Q: The site on this target, a CopG family ribbon-helix-helix protein from unclassified Euryarchaeota, mixes greasy helix faces, positive charges and a loop with exposed backbone. How does a 71-residue minibinder cover the nonpolar surface while giving the polar groups partners?

The target sequence: MDTVKSLRLPDDLLKSVRYLAKRERLDESTAIRQLLALGTAEYAVRLYREGKITLNEAAELASVAPREMIDILLDHGVKGNITVSQARKALEYVLEAQASSHKTIHT

The starting binder: SEENEDSLFTPEQALSFFVRAARAYRRIKNAGSVPPDYAESGEILEEYLEELEAGAPPDPGKLSFALQLLQ

Structure prediction before any mutation:
């Protein structure tokens, strides 16, 4: 769902938009959307590295699927850093779901 | 929380925990009982497990991200 917004761009930013549009053979609206997508992804990576947001929150901020956000983070040299406690909880979560699935099937 | 409980785990731990979690998901999926909220995260685990089974070298950072999505 698209919303129309009117913006006044500084000449230096407009120059960058026009460079991208010409190089990639895009209209200026598409070039702006691509630059915004790069910017929101970069901002999401920064906040994730600072520990301010989760992986899911970063994906939402960048407007991408979590699978794609993992690739973005890896491309920026960010590694998944979880604690032993977090890893144990993740595993317990899956094992509990498995146990519940078994009981449901057999009853 | 205590420093021991908040320690980052080793690449070997990341692989071990990931494989256990991904295999458990596969069993749930094969039984036809995947909870809806779990499906997106679980399919990422399955995809990465298939890559490992096809011979991809393990990447602990990537596997750790997949585990983070379960939380």
């Amino acid at each position: 769902m698209d919303t129309v917004k009117s913006l006044r761009l500084p000449d230096d930013l407009l120059k960058s938009v026009r460079y991208l549009a010409k190089r990639e053979r895009l209209d200026e609206s598409t070039a702006i959307r691509q630059l915004l997508a790069l910017g929101t992804a970069e901002y999401a990576v920064r906040l994730y590295r600072e520990g301010k947001i989760t992986l899911n929150e970063a994906a939402e901020l960048a407007s991408v699927a979590p699978r794609e956000m993992i690739d973005i983070l890896l491309d920026h040299g960010v590694k998944g850093n979880i604690t032993v406690s977090q890893a144990r909880k993740a595993l317990e979560y899956v094992l509990e779901a498995q146990a519940s699935s078994h009981k449901t099937i057999h009853t | 929380s205590e420093e021991n409980e908040d320690s980052l785990f080793t690449p070997e731990q990341a692989l071990s925990f990931f494989v256990r979690a991904a295999r458990a998901y596969r069993r749930i999926k094969n039984a036809g009982s995947v909870p809806p909220d779990y499906a997106e995260s679980g399919e990422i685990l399955e995809e990465y497990l298939e890559e490992l089974e096809a011979g991809a070298p393990p990447d602990p950072g990537k596997l750790s991200f997949a585990l983070q999505l379960l939380q």

A: Comparing each variant with the baseline, the best design so far, shows which side chains suit the site. Every structure and outcome here is predicted, and none is measured.

Q: What does Ser33Asn do, in the loop after the binder's first helix?

A: It is computed to be neutral, so the baseline stays. Serine touches the target's Ser101 and hydrogen bonds to it. Asparagine keeps the touch without the bond, which suggests that this bond contributes little.

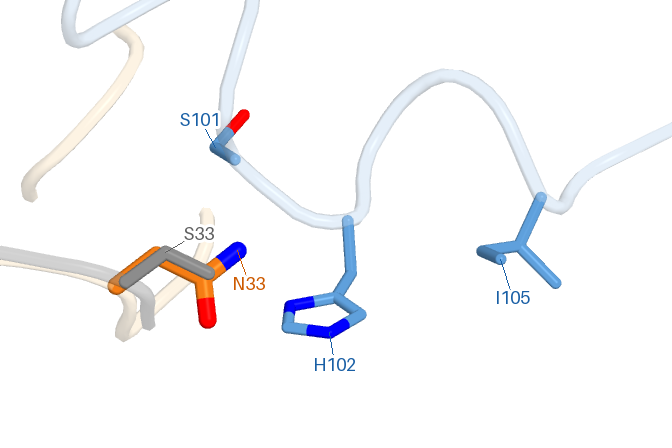
Ser33Asn is shown near target Ser101, His102 and Ile105, with the old side chain gray, the new one orange and target residues blue. Only one of the repeated predictions is pictured each time, with dashes for its possible hydrogen bonds; the text counts only contacts that most of the models share.

Q: And Leu8Arg+Gln71Ile, toward opposite ends of the binder?

A: The pair also comes out neutral and is not kept. Leu8 rests against target Asn81 and Ile82, whereas arginine finds no lasting partner, and binder Ser7 loses its backbone hydrogen bond to target Val84. Ile71 keeps glutamine's contact with target Ala90 and adds Gln86 and Lys89. A loss and a gain may cancel, or both may be minor.

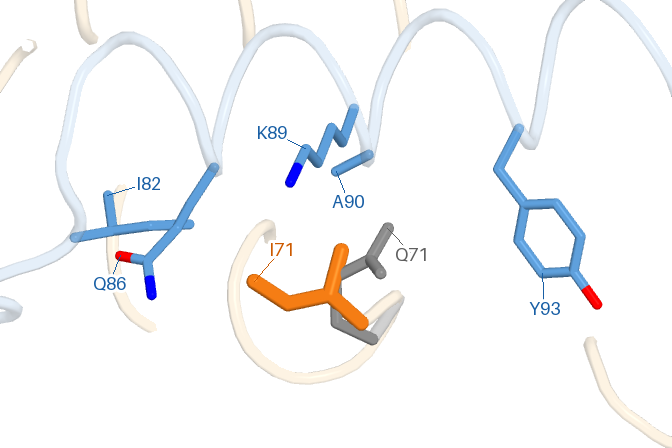
Gln71Ile is shown with target Gln86, Lys89 and Ala90.

Q: What about Ala21Trp, in the first helix?

A: That is computed to be strongly unfavorable. Alanine only grazes target Leu91 and Val94, and with tryptophan the binder has no reliable predicted placement. The large ring probably lacks room, though there are no new contacts to confirm that.

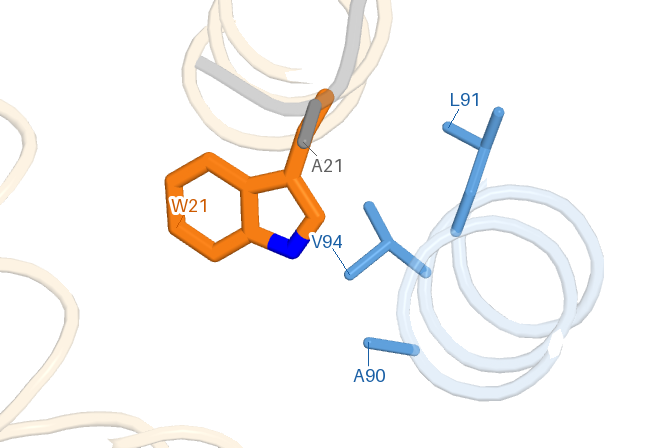
Ala21Trp is shown with target Ala90, Leu91 and Val94.

Q: How does Leu8Asn fare, in the opening loop?

A: The prediction is neutral. Asparagine gives up leucine's packing against target Asn81 and Ile82. Binder Ser7 again loses its bond to target Val84, and binder Ser33 no longer packs against target Ser101. With two polar replacements tolerated, Leu8 seems dispensable.

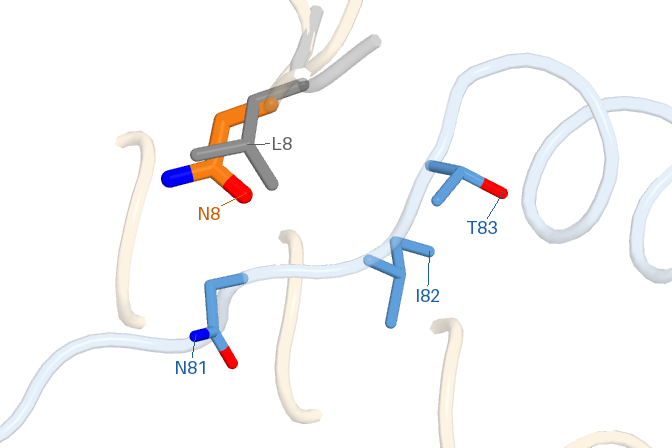
Leu8Asn is shown with target Asn81, Ile82 and Thr83.

Q: What happens with Glu51Leu+Leu69His, in the second and third helices?

A: Together they are computed to be strongly unfavorable. Glu51 has no persistent target contact, while Leu69 lies against target Leu55 and Pro66. The variant cannot be placed with confidence. A polar ring may suit that nonpolar patch poorly, but neither change can be blamed alone.

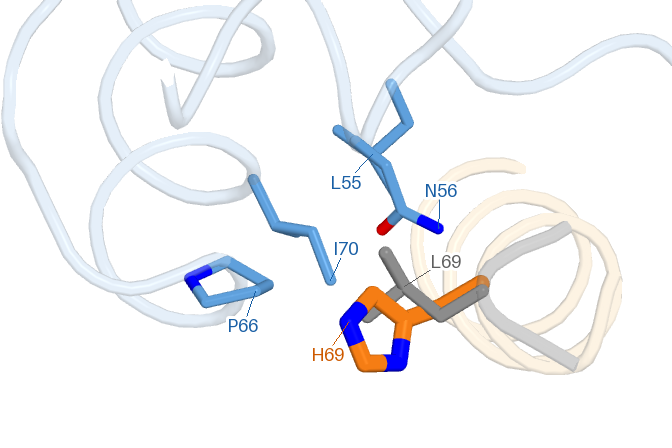
Leu69His is shown with target Leu55, Asn56, Pro66 and Ile70.

Q: And Asp6Ser+Phe9Leu, both in the opening loop?

A: This variant is computed to be favorable and becomes the baseline. Position 6 only brushes target Thr83, before and after. Leu9 keeps phenylalanine's contacts with target Ile82, Val84 and Ala87, adds Thr83, and forms a backbone hydrogen bond with Ile82. Binder Glu5 and Phe17 gain packing against target Ser85 and Val84 respectively, while binder Ser33 loses its hydrogen bond. The smaller leucine may let the backbones pair more closely, although the two changes are not separated.

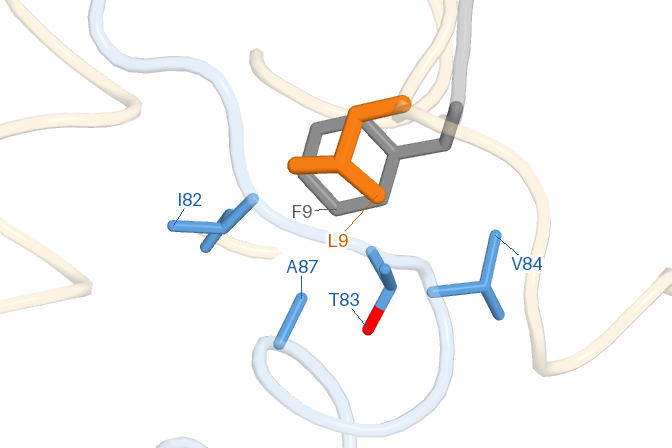
Phe9Leu is shown with target Ile82, Thr83, Val84 and Ala87.

Q: On that baseline, what does Ala21Phe do?

A: It is computed to be strongly unfavorable. The ring meets target Ala90, Leu91 and Val94, and binder Gln68 and Leu69 gain hydrogen bonds to target Asn81 and Asn56. However, binder Tyr48 leaves target Arg67 and Ile70, and binder Leu70 leaves target Ala90. Taken with the tryptophan result, this suggests that bulk at position 21 pries other parts of the interface apart.

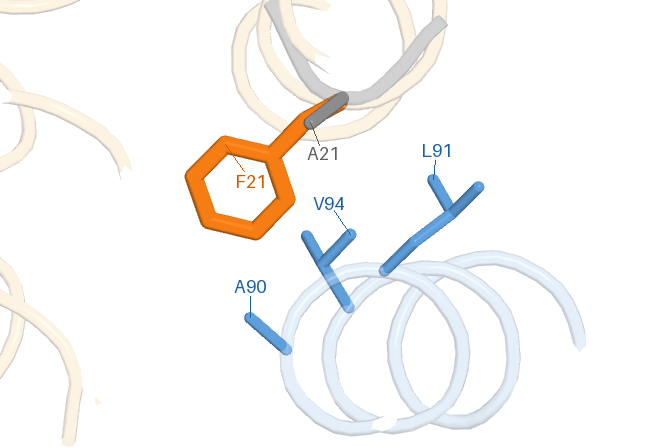
Ala21Phe is shown with target Ala90, Leu91 and Val94.

Q: What about Tyr48Arg, in the binder's second helix?

A: The computed effect is again strongly unfavorable. Tyrosine lies against target Arg67 and Ile70. Arginine loses that packing and brings a positive charge close to Arg67, so repulsion and lost nonpolar contact probably both count. A new hydrogen bond from binder Gln71 to the backbone of target Gln86 does not compensate.

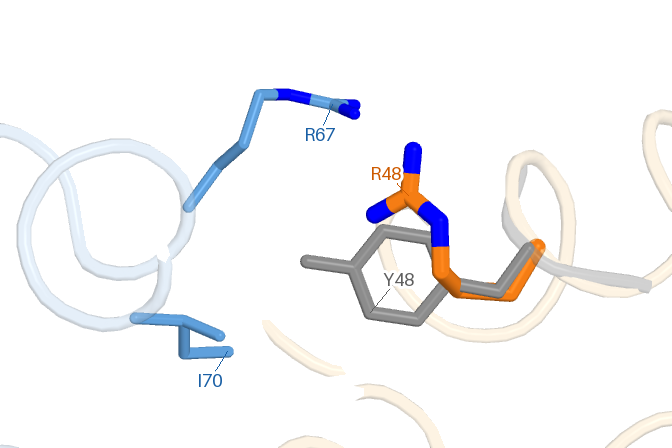
Tyr48Arg is shown with target Arg67 and Ile70.

Q: And Tyr38Ile, earlier in the same helix?

A: That one is computed to be neutral, and the baseline stands. Tyrosine reaches target Tyr93, Val94 and Ala97, but isoleucine reaches only Tyr93. Elsewhere, binder Gln68 and Gln71 gain contacts while binder Ser33 and Tyr48 lose some. The full reach of the ring appears unnecessary here.

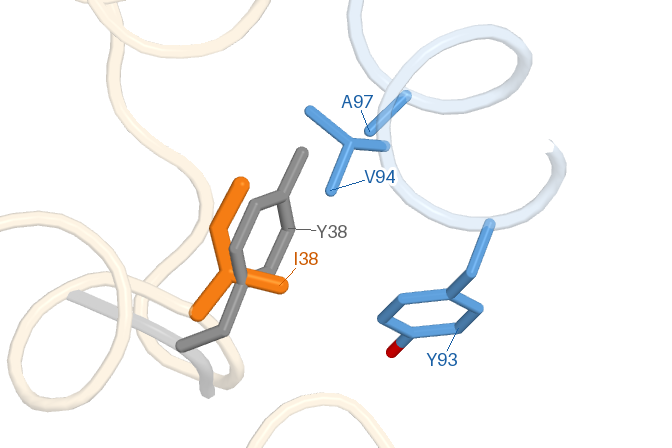
Tyr38Ile is shown with target Tyr93, Val94 and Ala97.

Q: How does Glu5His+Leu67Tyr come out?

A: The pair is computed to be strongly unfavorable. In the opening loop, Glu5 pairs its backbone with target Ser85 and forms a salt bridge with Arg88. In the third helix, Leu67 sits against target Ile82 and Ala90. No dependable arrangement emerges for the variant. Tyrosine may crowd that spot, and histidine removes a negative charge, but their shares are unknown.

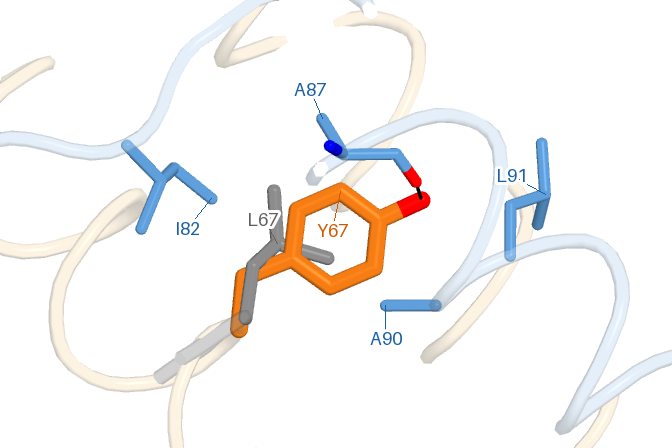
Leu67Tyr is shown with target Ile82, Ala87, Ala90 and Leu91.

Q: What does Leu69Ala do, near the end of the third helix?

A: It is computed to be favorable and is carried forward. Leucine's packing against target Leu55 and Pro66 goes, and the backbone of Ala69 hydrogen bonds to target Asn56. Binder Ile44 now reaches target Ile70, binder Gln68 leans on target Tyr48, and binder Asp59 forms a salt bridge with target Lys79. A small side chain plausibly lets the helix settle better, which would also fit the result for the pair containing the bulkier histidine.

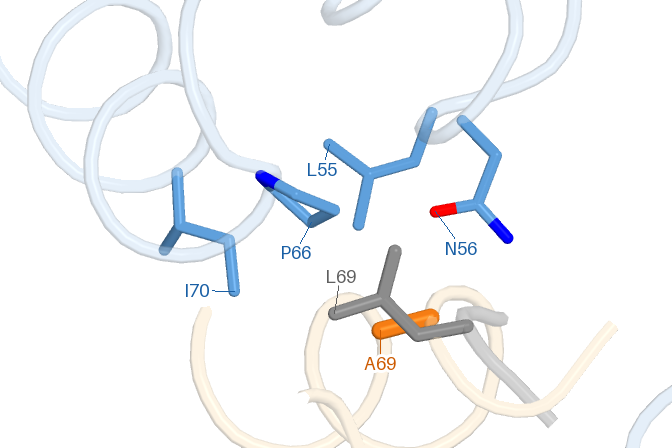
Leu69Ala is shown with target Leu55, Asn56, Pro66 and Ile70.

Q: And Gly61Asp, at the start of that helix?

A: This change is computed to be favorable too, and it joins the baseline. Glycine offers only a backbone hydrogen bond to target Gly80. Aspartate still bonds to that backbone, fits against target Lys79 and Gly80, and forms a salt bridge with Lys79. Binder Asp59 loses its own bridge to that lysine, and binder Gln68 loses its packing against target Tyr48 and a bond to the backbone of Leu55. Position 61 may simply be the better place for the negative charge.

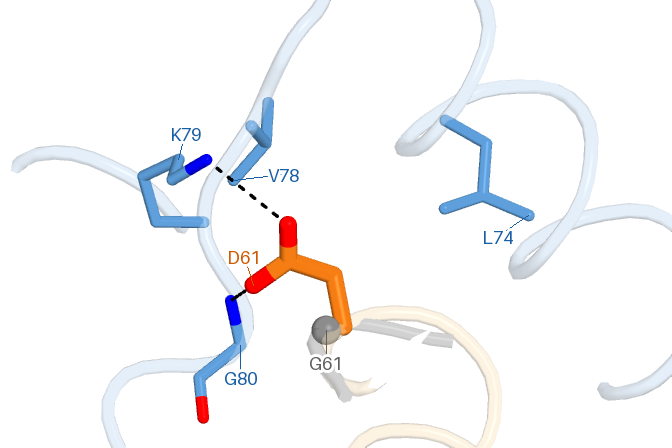
Gly61Asp is shown with target Leu74, Val78, Lys79 and Gly80.

Q: What about Glu5Asp, which shortens the side chain but keeps its charge?

A: The computed result is neutral, so glutamate stays. Aspartate retains the backbone bond with target Ser85 but loses the packing there and the salt bridge to Arg88. That bridge seems to add little, as is common for charge pairs exposed to water.

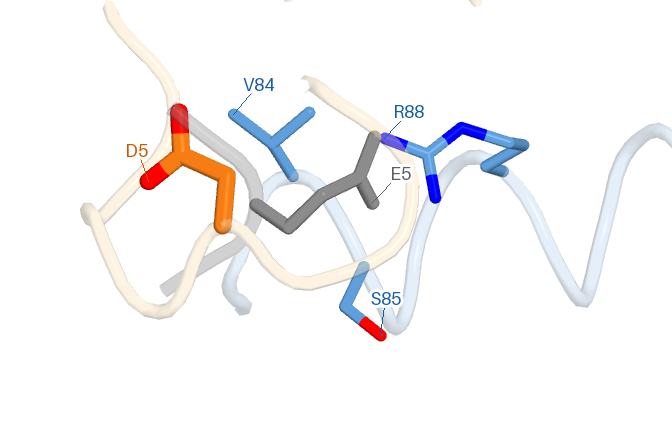
Glu5Asp is shown with target Val84, Ser85 and Arg88.

Q: How does Leu9Met compare?

A: It is computed to be neutral, and leucine is retained. Methionine keeps the backbone bond with target Ile82 and the packing against Ile82, Val84 and Ala87, losing only Thr83. Either nonpolar, nonaromatic side chain appears to serve.

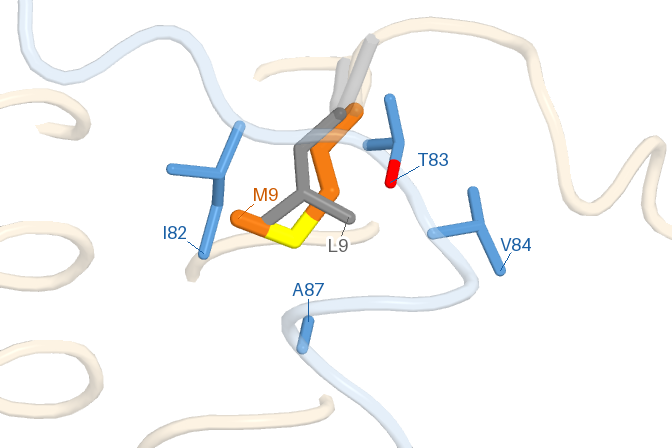
Leu9Met is shown with target Ile82, Thr83, Val84 and Ala87.

Q: And Leu9Arg+Tyr38Pro?

A: This combination is computed to be strongly unfavorable. In the baseline, Leu9 covers the patch around target Ile82 and Val84, and Tyr38 touches target Tyr93. The variant yields no trustworthy complex. Arginine would put charge on a greasy surface, and proline could disturb the second helix, so either or both may be responsible.

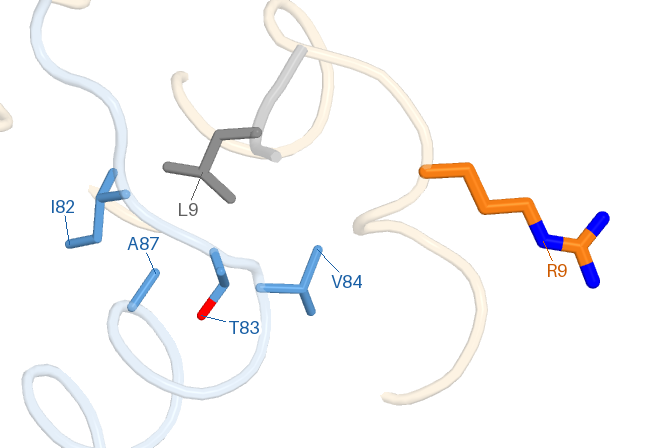
Leu9Arg, laid onto the baseline's pose, is shown with target Ile82, Thr83, Val84 and Ala87.

Q: What does Phe17Ile do, in the first helix?

A: It comes out neutral in the predictions, leaving the baseline unchanged. Phenylalanine spans target Val84, Ala87, Arg88 and Leu91, while isoleucine touches just Ala87 and Leu91. Covering those two nonpolar residues may be enough.

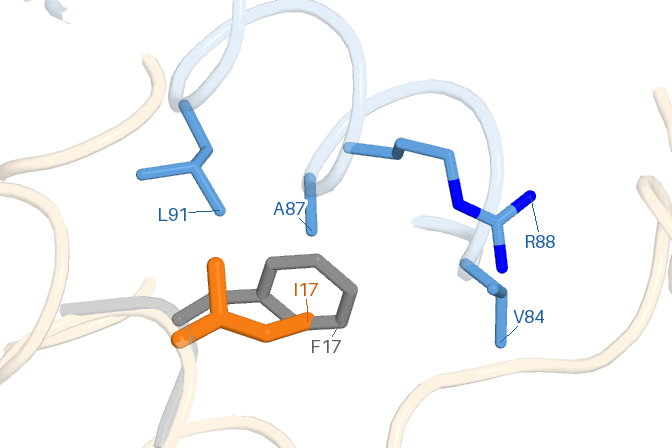
Phe17Ile is shown with target Val84, Ala87, Arg88 and Leu91.

Q: Which design ranks highest overall?

A: The one carrying Asp6Ser+Phe9Leu+Gly61Asp+Leu69Ala. It is computed to be far more favorable than the start, and its interface is predicted with confidence.

Its sequence: SEENESSLLTPEQALSFFVRAARAYRRIKNAGSVPPDYAESGEILEEYLEELEAGAPPDPDKLSFALQALQ

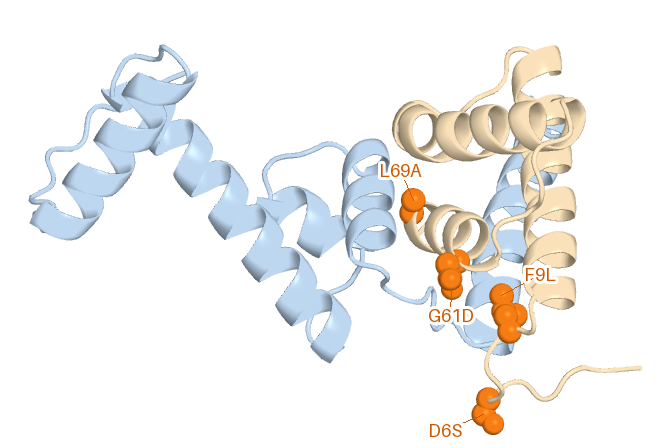
The whole final complex is shown with the target pale blue, the binder pale orange and the side chains that differ from the start as orange spheres.

Q: So what does this target want from a binder?

A: The predictions favor an opening loop whose backbone pairs with target Ile82, Val84 and Ser85, with leucine or methionine at binder position 9. They favor aspartate at binder position 61 beside target Lys79, tyrosine over arginine at 48 beside target Arg67 and Ile70, and small alanines at binder positions 21 and 69. Binder Phe65 covers a broad, largely nonpolar patch including target Leu55, Ile70, Leu73 and Leu74, although no variant tests it. Binder positions 8 and 33 are tolerant, 5 accepts aspartate, and 17 and 38 accept isoleucine.

They disfavor aromatic bulk at binder position 21 and positive charge facing target Arg67. Arg9, Pro38, Tyr67 and His69 in the binder are also suspect, though each appears only alongside another change. Overall, the predictions favor side chains that match the target's charges and leave room for the whole binder to sit down, even when a larger residue would touch more.